Designing a minibinder for a Halobacteriales universal stress protein

The target is the universal stress protein UspA related nucleotide-binding protein from Halobacteriales.

Target sequence: MYDTIIVPTDGSDAAQSAVEHGISQAGAHDARLFFLAVVEMSGSTASEAHRGEAVEEKRTAKREVVDALVGEATEAGVDAEGIVEVGIPSRVIVEEATDRGIDMIIMGTQARSGVGRFLFGSVTDQVIQDGEIPVLAIQS

Starting minibinder: MNELDEHTIHVLVKKPEPLTPELAKEIIKKYGLTLKSSPAELISAVVEKAKEKGSSYSFKLSDIRKAIEELQ

The predicted pose of the binder on its target:
Amino acid sequence: MYDTIIVPTDGSDAAQSAVEHGISQAGAHDARLFFLAVVEMSGSTASEAHRGEAVEEKRTAKREVVDALVGEATEAGVDAEGIVEVGIPSRVIVEEATDRGIDMIIMGTQARSGVGRFLFGSVTDQVIQDGEIPVLAIQS
Amino acid sequence: MNELDEHTIHVLVKKPEPLTPELAKEIIKKYGLTLKSSPAELISAVVEKAKEKGSSYSFKLSDIRKAIEELQ
Repeated sequence: MYDTIIVPTDGSDAAQSAVEHGISQAGAHDARLFFLAVVEMSGSTASEAHRGEAVEEKRTAKREVVDALVGEATEAGVDAEGIVEVGIPSRVIVEEATDRGIDMIIMGTQARSGVGRFLFGSVTDQVIQDGEIPVLAIQS
Repeated sequence: MNELDEHTIHVLVKKPEPLTPELAKEIIKKYGLTLKSSPAELISAVVEKAKEKGSSYSFKLSDIRKAIEELQ
């Protein structure tokens, strides 16, 4: 029934609850699990227009996060893959879910304080507006 | 007590509404849910109902397990 699941994650504790549900769901459905980390494009990158090294450091850090999560899923017997993209999180999540034919999105609802808080509201609203892929929002 | 059971889960397909005990019991009966059902099985049943009705639901797994006990 559900063949593919995507878990967007920012590495926070709130995101870890969604990871746990994602592994549980994927195991029960023999689904393929994707962990998606997004390097956010924000107005702060405009202050130093040539910030390729800063973006690449963030990509490397996100890669380490998703690779660790793939390890967790593999230990649980779940087929998983890590994805790292640069962009606006809500758009990246919708694009990746569409392009990969995702059946279910599982994400945490508690935003980390500071810069990331508005992203969880924006992401949820954007994905719901499309109306085609269920979103499980986990509030821990 | 399982940590997953106490998370509040929002199944967001469109605007949310609380999962009532009556609807939970309908879901339990339709999908043959028991106290042995995994968290994933319980959640998947709610997701399927949400898709069928074009609705979104908020619930805890512990509340579904209570509804299962009430039907016994």

Every structure and binding outcome here is a computed prediction, not a measurement.

What happens to binding with L4Q? It likely stays put. In the binder's opening loop, L4 rests against target H21, while the more polar glutamine only grazes E20 and H21. Binder V47 also slips off target P134, but neither loss seems to cost much. The starting sequence remains the working design.

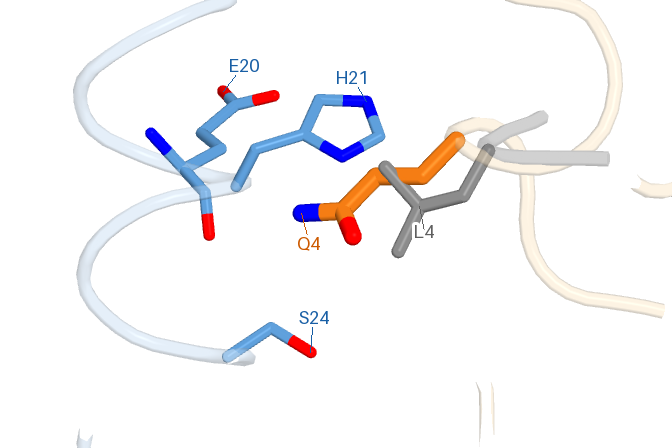
L4Q near target E20, H21 and S24, with the old side chain in gray, the new one in orange and target residues in blue. Only one of the repeated predictions is pictured each time, with dashes for its possible hydrogen bonds; a bond that most other predictions lack is treated as absent in the text.

Does a candidate with H7Q and V47L outperform the working design? Yes, by a wide predicted margin. Binder loop residue H7 lies against target S17, I138 and S140 and hydrogen-bonds to H21; glutamine trades that packing for hydrogen bonds to both S17 and H21. In the binder's second helix, L47 keeps valine's partners, target Y2, M104 and P134, and may fill the space between them better. Binder H10 and S58 also reach target F118, while V11 and I43 each lose a contact. Neither change can claim the gain alone, and both are carried forward.

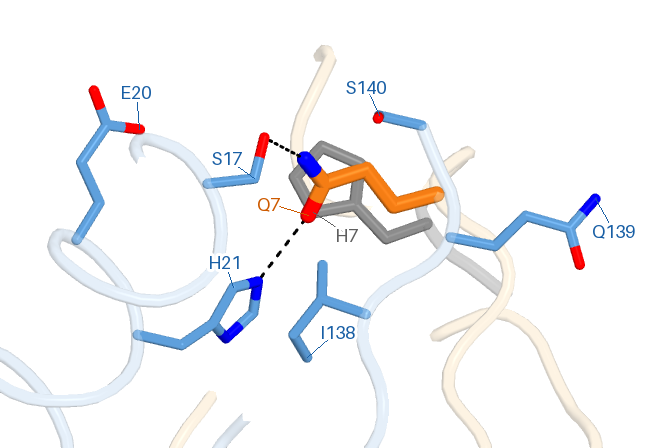
H7Q with target S17, E20, H21 and I138 to S140.

Does E48K damage binding? It does, severely, in the prediction. E48, on the binder's second helix, lies against target Y2 and hydrogen-bonds to it. With lysine, no reliable bound structure emerges. A carboxylate is a good acceptor for a tyrosine hydroxyl, and lysine's positive amine probably cannot stand in for it.

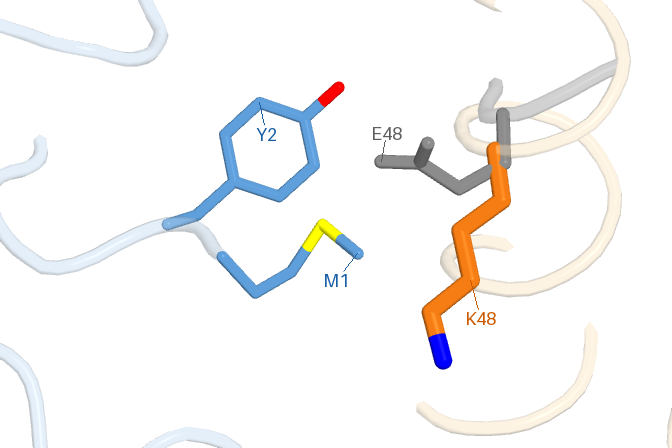
E48K beside target M1 and Y2.

How does binding respond to V11Y with A40L? It likely falls sharply. V11, on the binder's first strand, only brushes target V135 and L136, and A40, on its second helix, sits against target Q25. The candidate has no dependable docking arrangement. Both replacements are bulkier, so crowding is plausible, though either could be responsible.

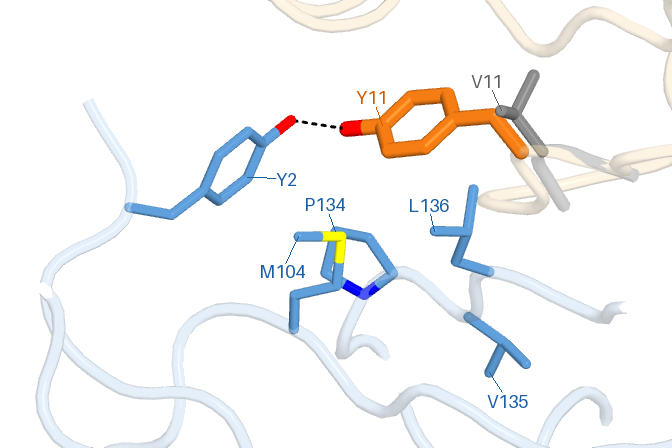
V11Y near target Y2, M104 and P134 to L136.

Is L4W better than the working design? Yes, it is predicted to be far better. Where leucine touches only target H21, tryptophan spreads across E20, H21 and S24. Its broad ring probably covers this helix surface in a way that neither leucine nor glutamine can. W4 joins the working design.

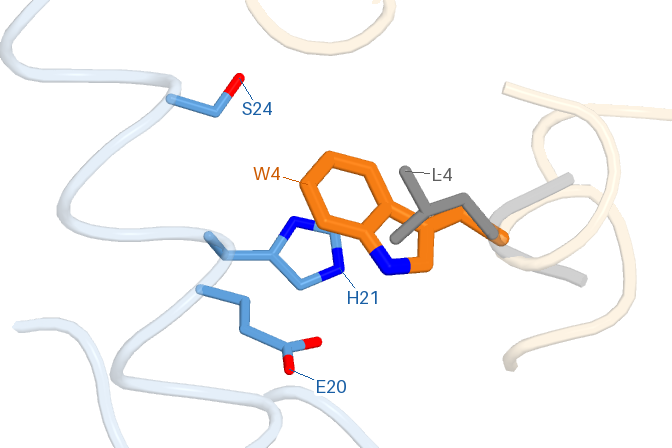
L4W against target E20, H21 and S24.

Does N2H hurt binding? No, predicted binding is stable. Neither asparagine nor histidine at this binder loop position makes lasting contact with the target, and the working design keeps N2.

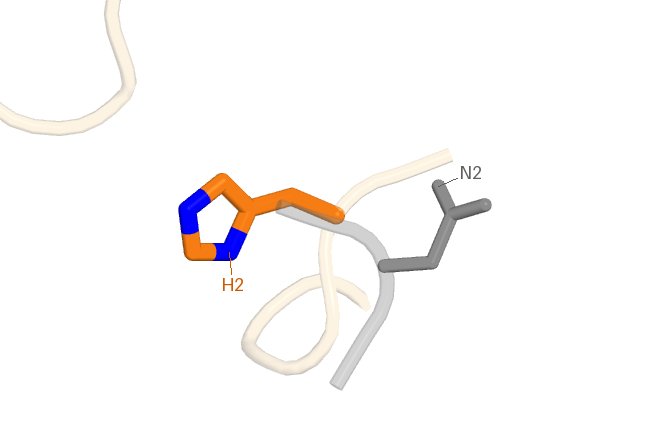
N2H, with no target residue close enough to draw.

What do L12I and S44T do together? Binding likely stays about level. On the binder's first strand, isoleucine keeps leucine's hydrophobic contacts with target F120, I128 and V135, and the backbone hydrogen bond to V135. On the second helix, S44 hydrogen-bonds to target H29; threonine also presses against H29 and bonds to Q25. However, binder A40 loses its backbone bond to Q25, and L47 and K51 leave target P134. Gains and losses may cancel, and neither change is kept.

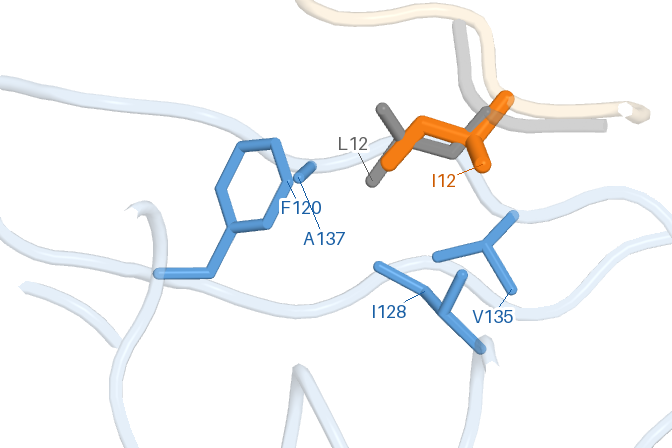
L12I among target F120, I128, V135 and A137.

Do K36D and S55A beat the working design? No, predicted performance is on par. Both lie in binder loops with no persistent target contact before or after, which may be why even a charge reversal passes unnoticed. Both are dropped.

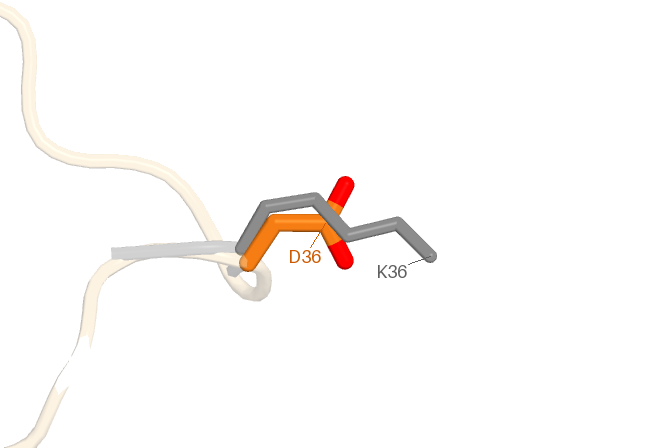
K36D, with no target residue within drawing range.

Is binding harmed by L12F with E48K? Yes, it is expected to suffer badly. Binder L12 nestles among target F120, I128 and V135, and E48 bonds to target Y2, but this candidate cannot be placed on the target with confidence. E48K does the same by itself, so we learn little about whether phenylalanine fits.

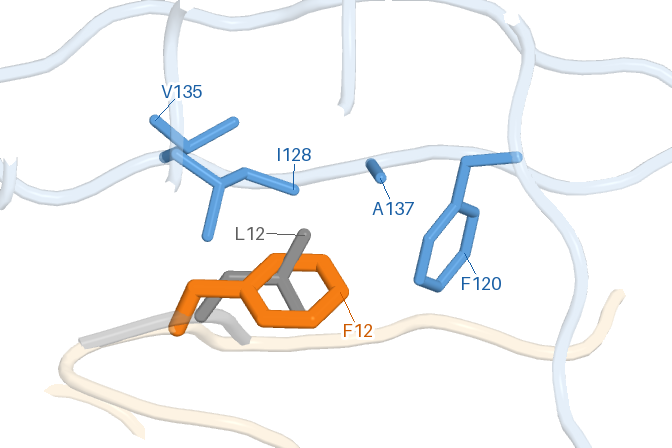
L12F near target F120, I128, V135 and A137.

Where does binding go with L12I and L23I? Probably nowhere much. Binder I12 preserves leucine's contacts and adds target F118, while position 23, in the binder's first helix, stays off the target with either side chain. Isoleucine appears to suit the hydrophobic patch about as well as leucine, and the working design is unchanged.

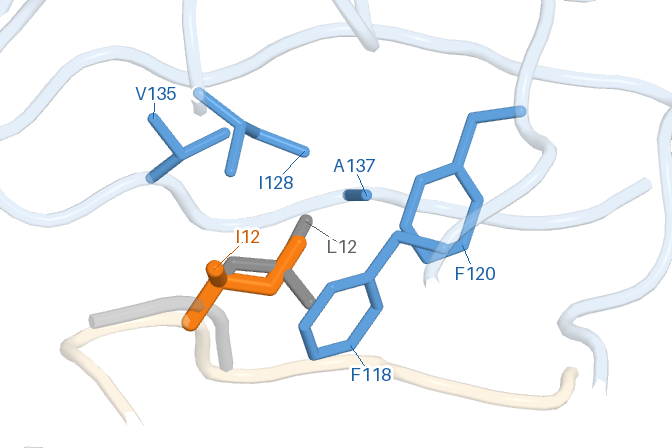
L12I with target F118, F120, I128, V135 and A137.

Does V11A improve on the working design? No, it is predicted to do far worse. Alanine skims target V135 and L136 just as valine does, and binder L47 even gains a contact with L136, so the contacts do not explain the drop. Valine favors strands much more than alanine does and may help hold this part of the binder in shape.

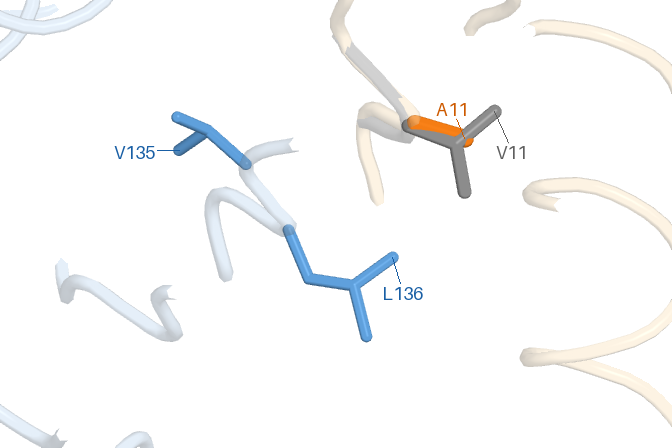
V11A beside target V135 and L136.

Does T8E weaken binding? It does, and the predicted loss is large. On the binder's first strand, both residues lie against target Q139 and pair with its backbone, and binder V11 gains a contact with target L136. Nothing there accounts for the loss. Threonine's preference for strands may matter, or the added negative charge may be unwelcome on an acidic target.

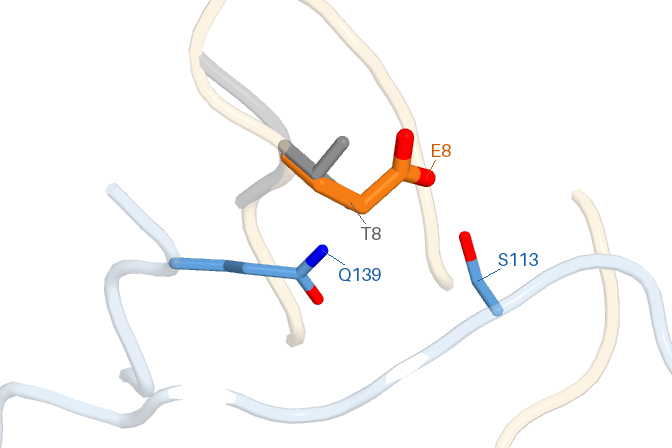
T8E near target S113 and Q139.

What becomes of binding with Q7I? It likely drops steeply. Binder Q7 hydrogen-bonds to target S17 and H21, and with isoleucine no convincing complex is found. Glutamine and the original histidine can both bond to H21, while isoleucine's side chain cannot, suggesting that this spot needs a polar partner.

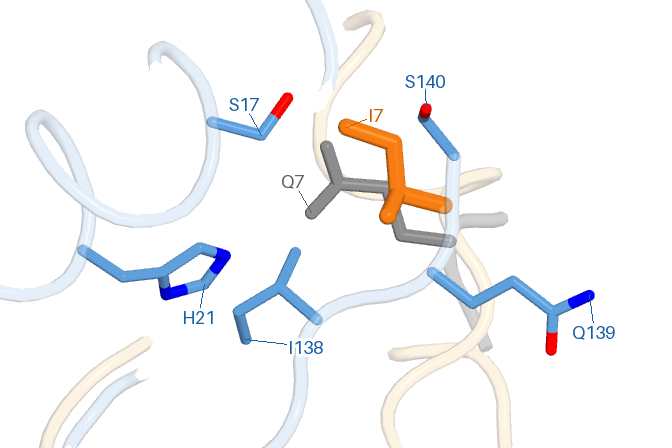
Q7I near target S17, H21 and I138 to S140.

Does M1N outdo the working design? No, it falls far short in the prediction. The binder's first residue has no consistent target contact as either methionine or asparagine, so the contacts leave this result unexplained.

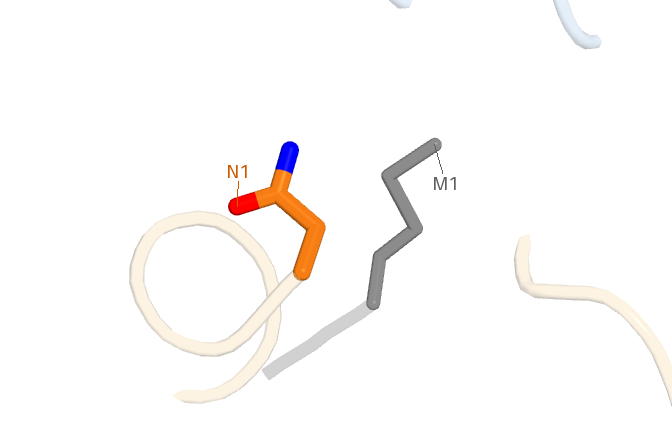
M1N, with no target residue near enough to show.

Does H10I cost the binder its grip? Its predicted binding does suffer greatly. H10, on the binder's first strand, touches target F120 and A137, hydrogen-bonds to Q139 and pairs with the A137 backbone. Isoleucine keeps only the backbone bond. Binder L12 also loses target F120, and L47 and K51 lose P134. Histidine's combination of a flat ring and polar nitrogens seems to suit this mixed surface.

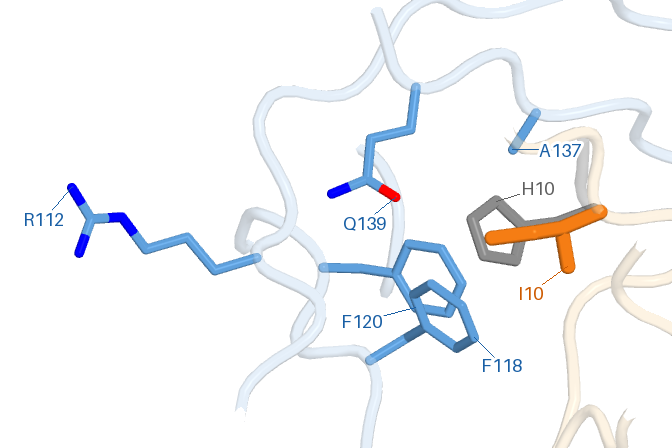
H10I among target R112, F118, F120, A137 and Q139.

What follows from combining I9V and L12M? Binding likely goes down a long way. Along the binder's first strand, I9 rests on target I138 and L12 on F120, I128 and V135, but the candidate yields no trustworthy bound structure. Valine may be too short or methionine too flexible; the two effects cannot be separated.

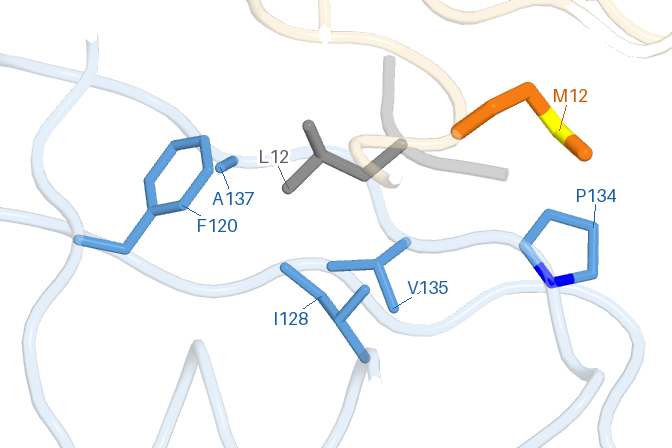
L12M near target F120, I128, P134, V135 and A137.

Is S44T alone an improvement on the working design? No, its predicted binding is far worse. As before, threonine keeps serine's hydrogen bond to target H29, adds packing there and bonds to Q25. Binder V11 gains target L136, but L47 loses M104. The extra methyl group may nudge the helix, although the same change is tolerated alongside L12I, and the contacts do not clearly explain the difference.

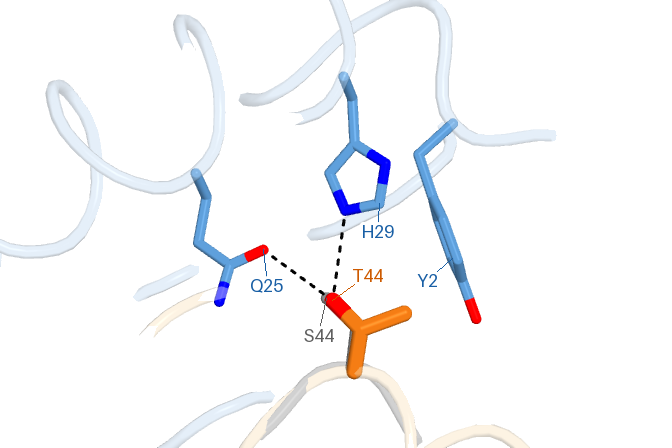
S44T with target Y2, Q25 and H29.

The best design overall carries L4W, H7Q and V47L. It has a confidently modelled interface and is predicted to bind far better than the start.

Final minibinder: MNEWDEQTIHVLVKKPEPLTPELAKEIIKKYGLTLKSSPAELISAVLEKAKEKGSSYSFKLSDIRKAIEELQ

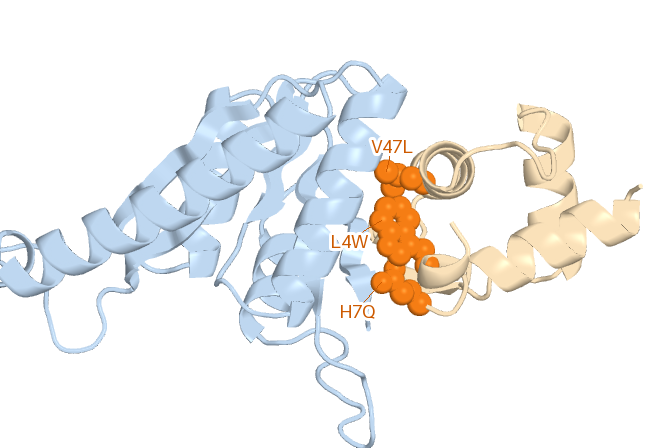
The final complex, with the target in pale blue, the binder in pale orange and side chains that differ from the start as orange spheres.

So what does this target want? The predictions favor a binder strand that pairs through positions 8, 10 and 12 with the backbone of target Q139, A137 and V135. Along it they favor threonine at 8, isoleucine at 9 against target I138, histidine at 10, valine at 11, and leucine or isoleucine at 12 for the hydrophobic patch around target F120 and I128. In the preceding loop, they favor a broad aromatic at 4 over target E20, H21 and S24, and a hydrogen-bonding side chain at 7 for S17 and H21.

On the binder's second helix, the favored design places small residues at 40 and 44 against target Q25 and H29, hydrophobic ones at 43 and 47 against L136 and the Y2, M104 and P134 cluster, glutamate at 48 for Y2, and lysine at 51 against P134. The predictions argue against lysine at 48, isoleucine at 7 or 10, glutamate at 8, alanine at 11 and threonine at 44 on its own. Most changes tried away from the interface make little predicted difference, but M1N is one to avoid.